Designing a minibinder against acetolactate synthase 2 small subunit

The target is the small subunit of bacterial acetolactate synthase 2.

Target sequence: MNNYKLIIMTDDRQVVLERILQVTRYRGFLINGINAQVNTGNQIATIELYVSSERPIELLIDQINKLIDIKGVKVDNKAENNSAQQHSA

Starting binder: SPPPNTLAINLWYVPGKPYVEVKMRGSSKEAKIRFLKRIMRTVRAFFGEEGIEENIRRLEKMLREAEAEN

Backbone model:
Amino acid sequence: MNNYKLIIMTDDRQVVLERILQVTRYRGFLINGINAQVNTGNQIATIELYVSSERPIELLIDQINKLIDIKGVKVDNKAENNSAQQHSA
Amino acid sequence: SPPPNTLAINLWYVPGKPYVEVKMRGSSKEAKIRFLKRIMRTVRAFFGEEGIEENIRRLEKMLREAEAEN
């Protein structure tokens, strides 16, 4: 079971958040948390999606990128899986 | 400084016990109303079980307060 944080940039014009969540659950990813921030000046939303799964995160990234209004998806900053390099032994 | 009006909303879900917290800053009345309605729809779509009624009640209260703004 791996934990991931996705950063998703999107236009905030439609029910894109619901579509992201539906795809995430349909693909077997557990949703641990969501943080969404909307810029009302240009209607751009930044969504941080926290998920867990045994499946490759690329499957979810590919599906989210196919949704209408998605401007970009990335995995956050070497985060949860990076602790192995700091192991001294 | 270039975007003069930014709505910042944080939603947090805790697995096993849904917890929704919404924070709104520097937003117009209309923007608050639209976003709260969308959040309520989203919460209902993904948490249709026990515990959601308290979160919906809180969101409805926030919506009524936003609708009462001038």

Every structure and every effect on binding described here is a computational prediction, not a measurement.

1. Thr42, in the binder's first helix, rests against target Leu17 and Glu18. What does Thr42→Val do? Result: a predicted gain, and this candidate becomes the working design. Valine keeps both contacts, and binder Ile9 adds a backbone hydrogen bond to target Asn35. Replacing a hydroxyl with a methyl probably suits the nonpolar Leu17.

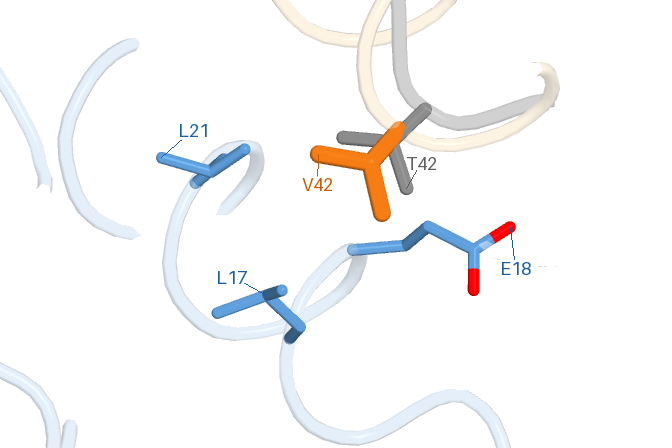
Thr42→Val beside target Leu17, Glu18 and Leu21, with the old side chain gray, the new one orange and target residues blue. Throughout, dashed lines are the polar contacts of just the one model drawn; the discussion ignores those that don't recur across predictions.

2. Tyr13, in the binder's first strand, pairs its backbone with target Asn32. How does Tyr13→Leu fare? Result: no clear predicted change, so tyrosine stays. Leucine keeps the pairing and meets target Ile31. Binder Phe46 gains contacts while Val42 loses target Leu17, shifts that may cancel out.

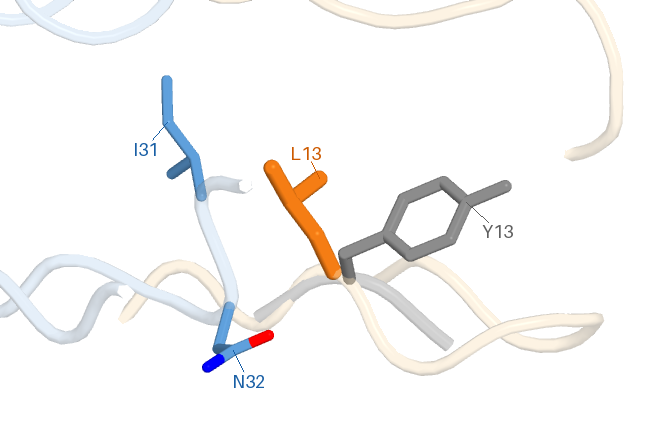
Tyr13→Leu beside target Ile31 and Asn32.

3. Binder Pro2 has no lasting target contact, Trp12 lies against target Asn32, Gly33 and Tyr50, and binder Arg41 forms a salt bridge with target Glu18. What follows from Pro2→Leu, Trp12→Gln and Arg41→Asn together? Result: the modelled interface improves, and all three carry forward. Leu2 finds no steady partner, Gln12 only grazes Asn32 and Gly33, and Asn41 hardly reaches Glu18. These sparser contacts do not explain the gain.

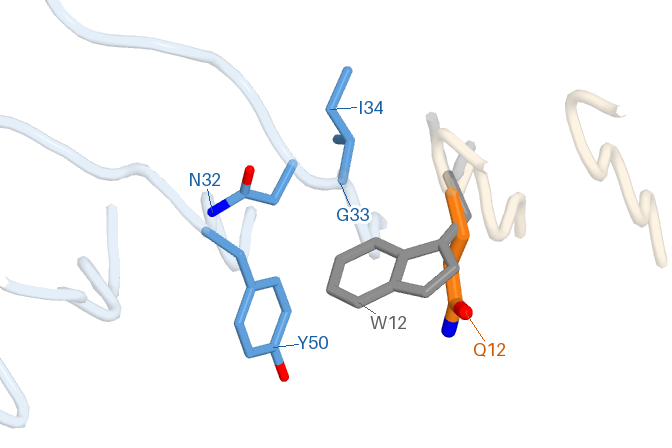
Trp12→Gln beside target Asn32, Gly33, Ile34 and Tyr50.

4. Binder strand residue Ile9 touches target Ala36 and pairs with its backbone. Does Ile9→Leu matter? Result: it is predicted to improve binding and is kept. The backbone bond persists without the packing against Ala36. Leucine's different branching may fit better, though the contacts do not show how.

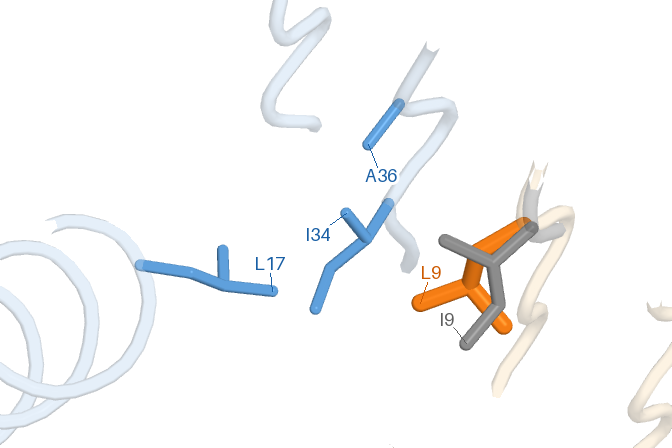
Ile9→Leu beside target Leu17, Ile34 and Ala36.

5. Arg38, in the binder's first helix, forms a salt bridge with target Asp12. What happens with Arg38→Pro? Result: the candidate scores level with the working design and is set aside. Proline contacts target Gln14, while binder Ala31 and Phe46 pick up target Thr40 and Gly33, respectively. This packing may offset the lost charge pair.

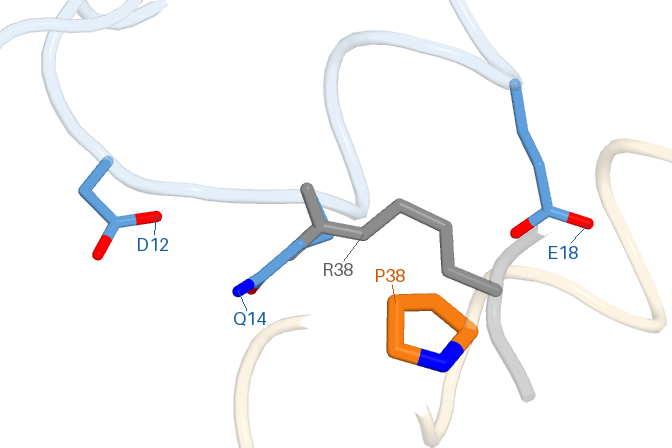
Arg38→Pro beside target Asp12, Gln14 and Glu18.

6. Binder Ala8 grazes target Ala36 and Gln37, binder Tyr19 in the second strand has no steady target partner, and binder Val42 meets target Leu17, Glu18 and Leu21. What do Ala8→Thr, Tyr19→Pro and Val42→Thr do? Result: a large predicted loss, and none is kept. The binder can no longer be placed reliably. Proline lacks a backbone NH and may disrupt the binder's sheet, compounding the return to threonine at 42, but the effects are not separated.

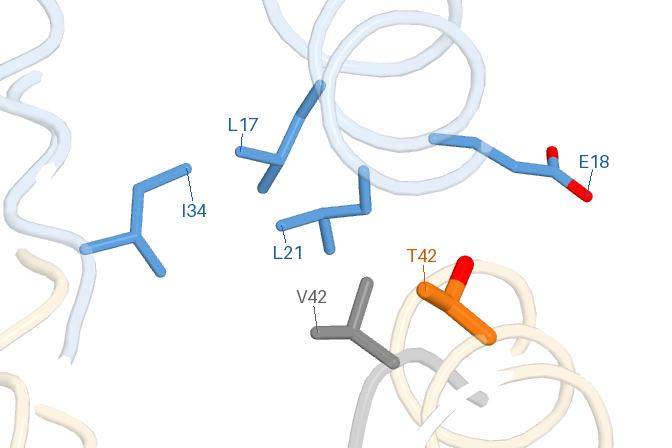
Val42→Thr with target Leu17, Glu18, Leu21 and Ile34.

7. Pro15 sits in a binder loop without lasting target contact. What comes of Pro15→Gly? Result: this candidate scores above the working design and replaces it. Gly15 also stays clear of the target. Binder Arg38 and Phe46 gain packing with target Gln14 and Gly33, while binder Tyr13 and Ser27 lose hydrogen bonds to target Asn32 and Thr40. A more flexible loop may let the binder settle differently.

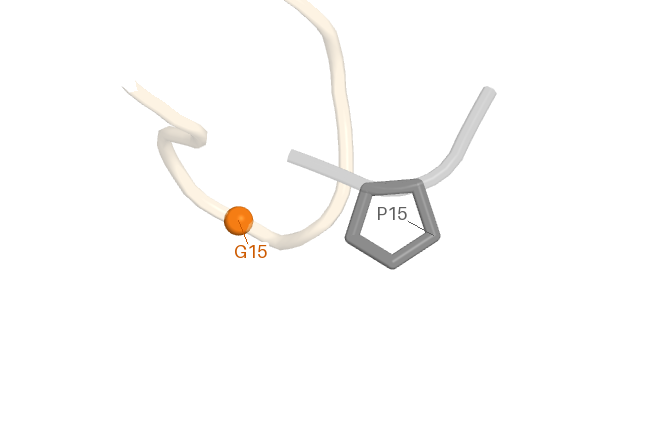
Pro15→Gly, with the old binder laid onto the new pose and no target residue near enough to draw.

8. Binder loop residue Ser27 brushes target Thr40. How does Ser27→Glu compare? Result: the modelled interface deteriorates, so serine stays. Glutamate both touches Thr40 and hydrogen-bonds to it, so the contacts alone do not explain the loss. Partly burying a charge may cost more than they return.

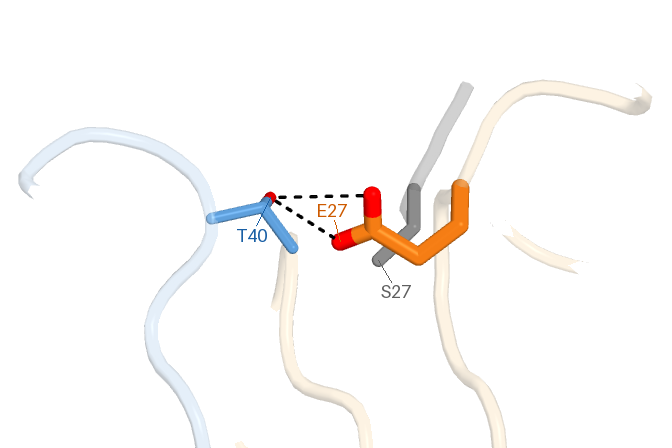
Ser27→Glu beside target Thr40.

9. Binder Ser27 and Asn41 lightly touch target Thr40 and Glu18, respectively, and Ile39 in the binder helix has no steady target contact. What about Ser27→Val, Ile39→Ser and Asn41→Arg? Result: a predicted gain, and all three enter the working design. Arg41 restores the Glu18 salt bridge and hydrogen-bonds to target Gln14, including its backbone. Val27 and Ser39 add no contacts, while binder Thr6 meets target Gln37. Arginine is a plausible contributor, but it is not tested alone, and candidate 3 gains while losing it.

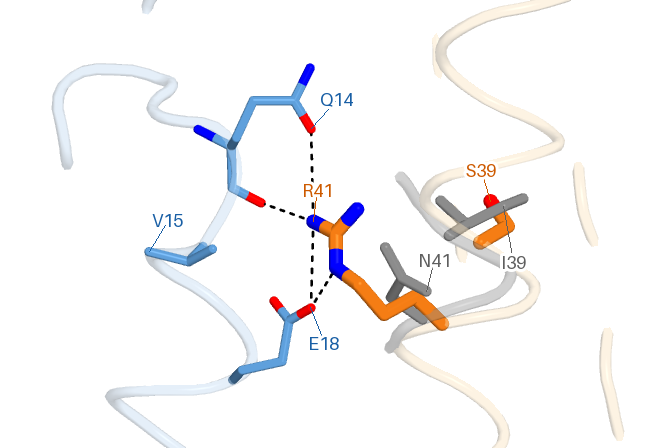
Asn41→Arg and Ile39→Ser with target Gln14, Val15 and Glu18.

10. Binder Arg38 now pairs with target Asp12 and hydrogen-bonds to the backbone of target Arg13. What does Arg38→Lys change? Result: predicted binding holds steady, and arginine stays. Lysine retains only the salt bridge, suggesting that the bond to Arg13 adds little.

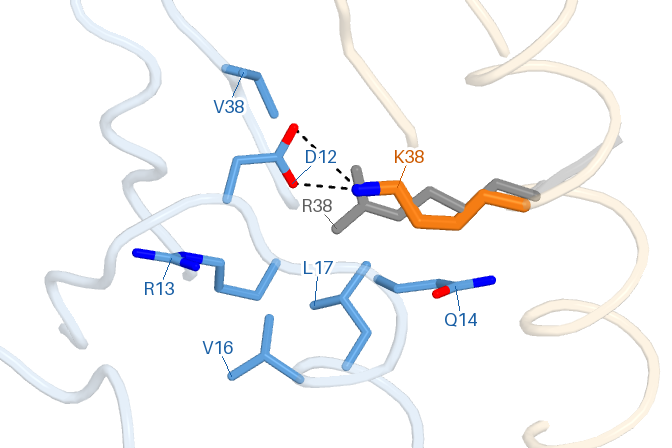
Arg38→Lys among target residues including Asp12, Arg13 and Gln14.

11. Binder Val42 sits against target Leu17. What is the effect of Val42→Ala? Result: it is predicted to impair binding and is dropped. Alanine scarcely reaches Leu17, and binder Arg38 and Arg41 lose their bonds to the target backbone. Valine's bulk probably helps seat the helix.

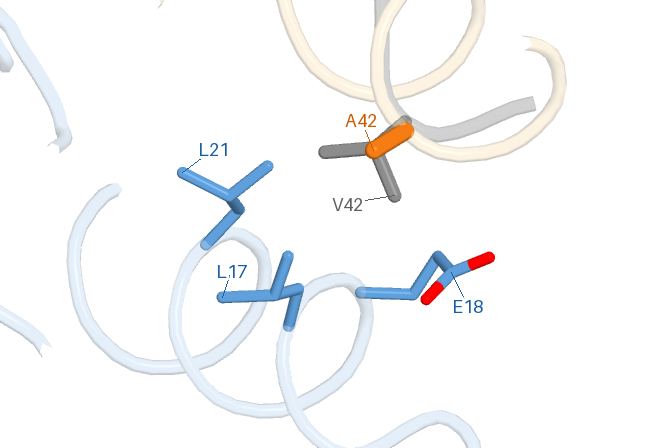
Val42→Ala beside target Leu17, Glu18 and Leu21.

12. Binder Leu7 pairs with the backbone of target Val38 and touches Thr40. Binder Arg41 engages target Gln14 and Glu18, and the backbone of binder Ala45 bonds to target Arg25. How do Leu7→Met, Arg41→Glu and Ala45→Asp fare? Result: the candidate scores below the working design and is discarded. Met7 preserves leucine's contacts and Asp45 adds a salt bridge to Arg25, but Glu41 puts a negative charge near Glu18. That repulsion is the likeliest cause, though it is not isolated.

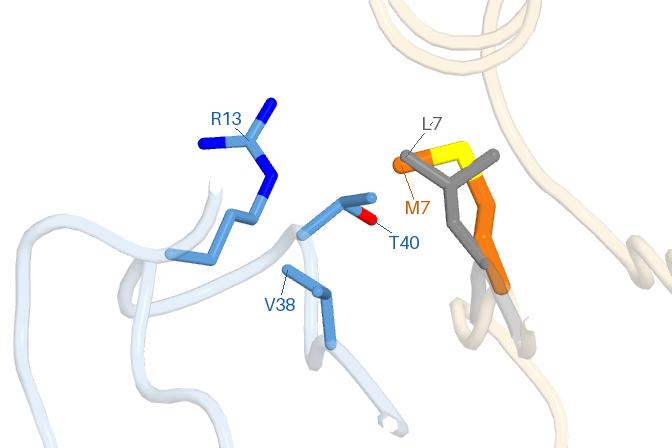
Leu7→Met beside target Arg13, Val38 and Thr40.

13. Leu2, near the binder's N-terminus, skims target Gln37. Does Leu2→Ile make a difference? Result: essentially none is predicted, so leucine remains. Isoleucine makes no lasting contact, consistent with a peripheral position.

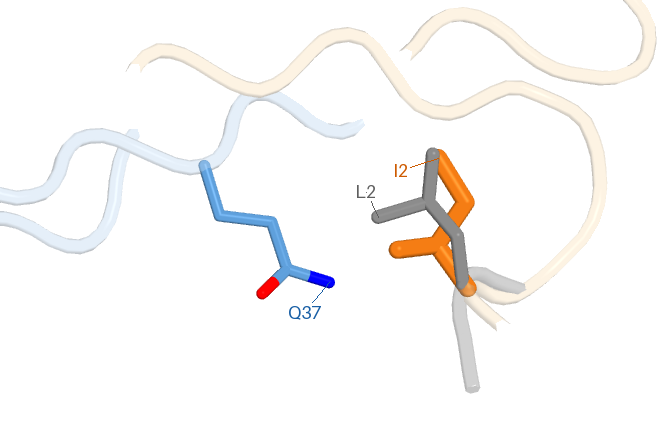
Leu2→Ile near target Gln37.

14. Binder Ala8 brushes target Ala36 and Gln37, binder Gln12 brushes target Asn32 and Gly33, and binder Arg38 bonds to target Asp12 and Arg13. What follows from Ala8→Thr, Gln12→Trp and Arg38→Ser? Result: a predicted loss, and the working design stands. Thr8 meets Gln37, Trp12 covers target Asn32, Gly33 and Tyr50, and Ser38 touches target Gln14. Arg38's bonds disappear, as does binder Arg41's bond to the Gln14 backbone. Those losses or tryptophan's bulk may be responsible, though candidate 5 cautions against blaming the salt bridge alone.

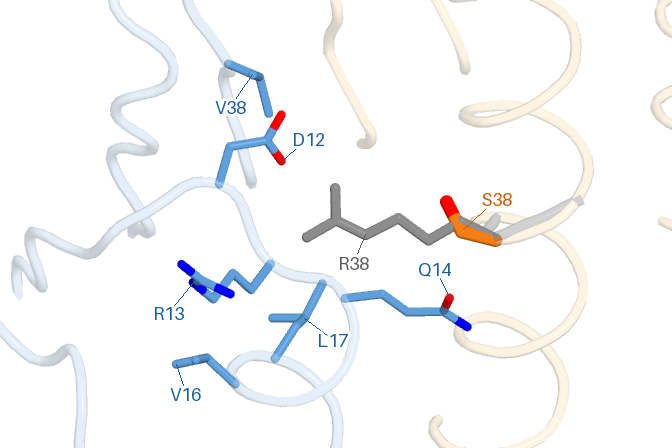
Arg38→Ser among target residues including Asp12, Arg13 and Gln14.

15. Binder Gln12 makes only glancing contact with target Asn32 and Gly33. What does Gln12→His do? Result: the modelled interface is about as good as before, and glutamine stays. Histidine touches the same residues just as lightly, while binder Asn10 meets target Asn35. Neither side chain at 12 seems to contribute much.

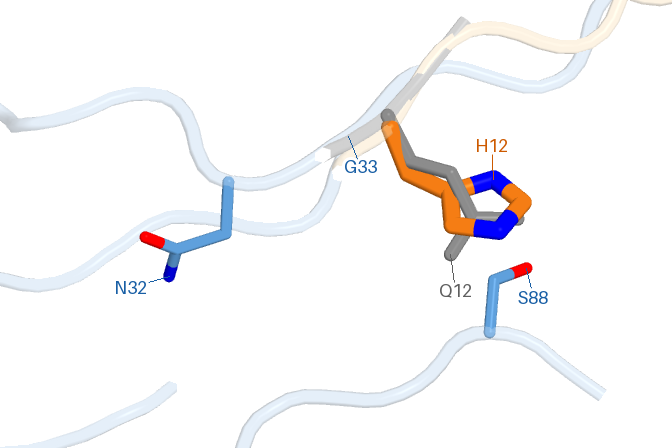
Gln12→His with target Asn32, Gly33 and Ser88.

16. Binder Leu7 pairs with the backbone of target Val38 and leans on Thr40. How does Leu7→Val compare? Result: a predicted tie, so leucine is retained. Valine keeps these contacts and adds packing against Val38, while binder Ala8 meets target Gln37. Backbone pairing may matter more here than exact side-chain shape.

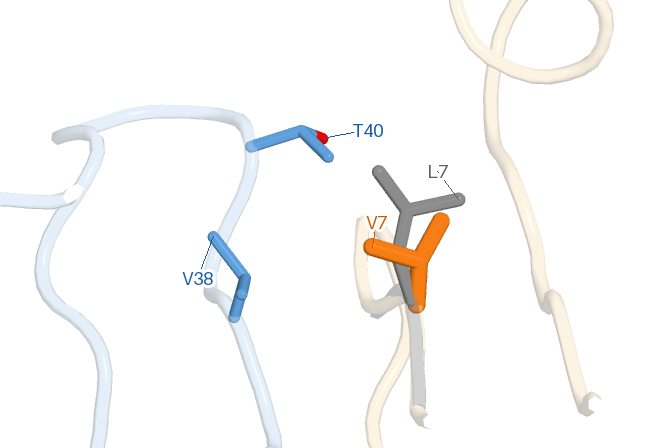
Leu7→Val beside target Val38 and Thr40.

17. Binder Leu2 skims target Gln37, binder Leu7 engages target Val38 and Thr40, and binder Arg38 holds target Asp12 and Arg13. What happens with Leu2→Arg, Leu7→Ile and Arg38→Ala? Result: the candidate scores far below the working design and is dropped. Arg2 has no steady partner, Ile7 keeps its backbone bond but leaves Thr40, and Ala38 only meets target Gln14. Binder Asn5 loses its pairing with Thr40, Thr6 its contact with Gln37, and Arg41 its bond to the Gln14 backbone. Strand and helix appear to loosen together, with no single mutation shown to be the cause.

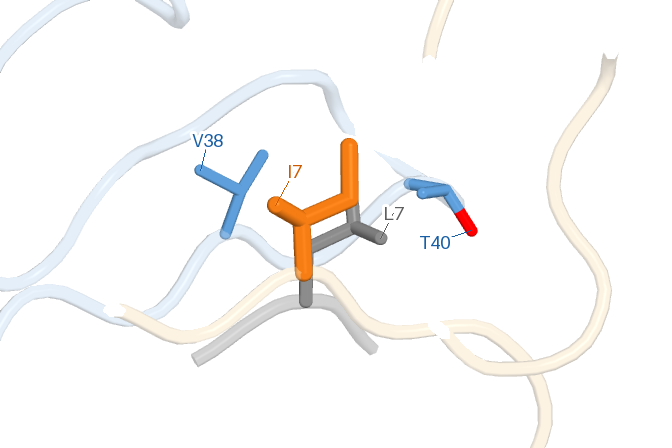
Leu7→Ile beside target Val38 and Thr40.

18. Asn5, in the binder's first strand, hydrogen-bonds through its backbone to target Thr40. What comes of Asn5→Gly? Result: little predicted change, and asparagine stays. Glycine makes the same bonds, suggesting that the side chain is dispensable.

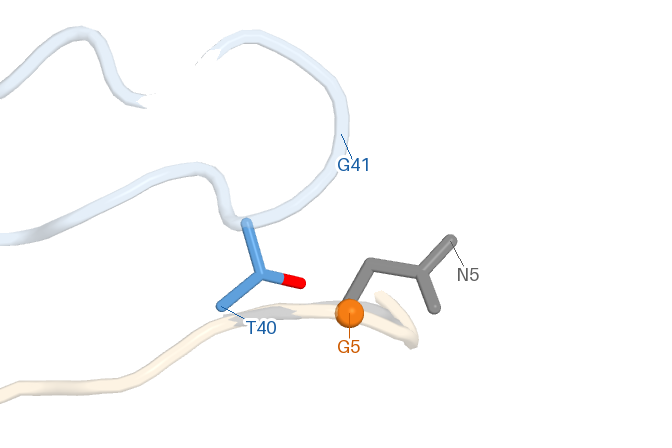
Asn5→Gly beside target Thr40 and Gly41.

The best design overall is candidate 9, which scores far above the start and has a confidently predicted interface. It carries Pro2→Leu, Ile9→Leu, Trp12→Gln, Pro15→Gly, Ser27→Val, Ile39→Ser and Thr42→Val.

Final binder: SLPPNTLALNLQYVGGKPYVEVKMRGVSKEAKIRFLKRSMRVVRAFFGEEGIEENIRRLEKMLREAEAEN

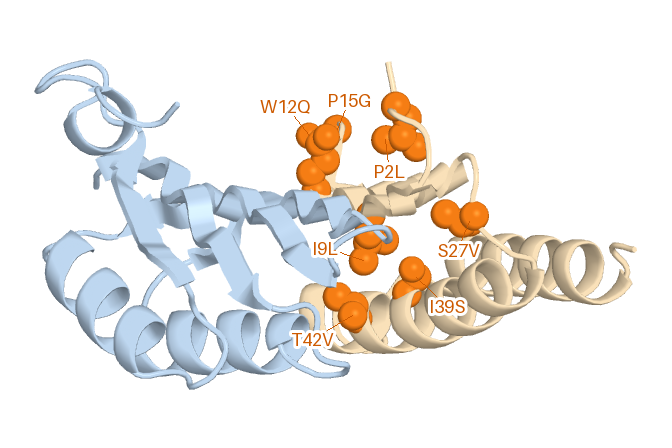
The final complex, with the target pale blue, the binder pale orange and side chains that differ from the start as orange spheres.

For this target, the predictions favor a binder strand whose positions 5, 7, 9 and 11 pair backbone to backbone with target Thr40, Val38, Ala36 and Ile34. Leucine is preferred to isoleucine at 9, leucine or valine serves at 7, and glutamine or histidine suffices at 12. In the following loop, glycine is favored over proline at 15.

On the binder helix, they favor valine at 42 against target Leu17 and, less certainly, arginine at 41 facing target Gln14 and Glu18. Arginine or lysine at 38 pairs with target Asp12, although proline is tolerated in one candidate. Binder Phe46, never varied, covers target Leu21, Ile31, Gly33 and Ile34.

The predictions argue against alanine or threonine at binder position 42 and glutamate at 27. Combined mutations also cast suspicion on a negative charge at 41, alanine or serine at 38, tryptophan at 12 and proline in the second strand.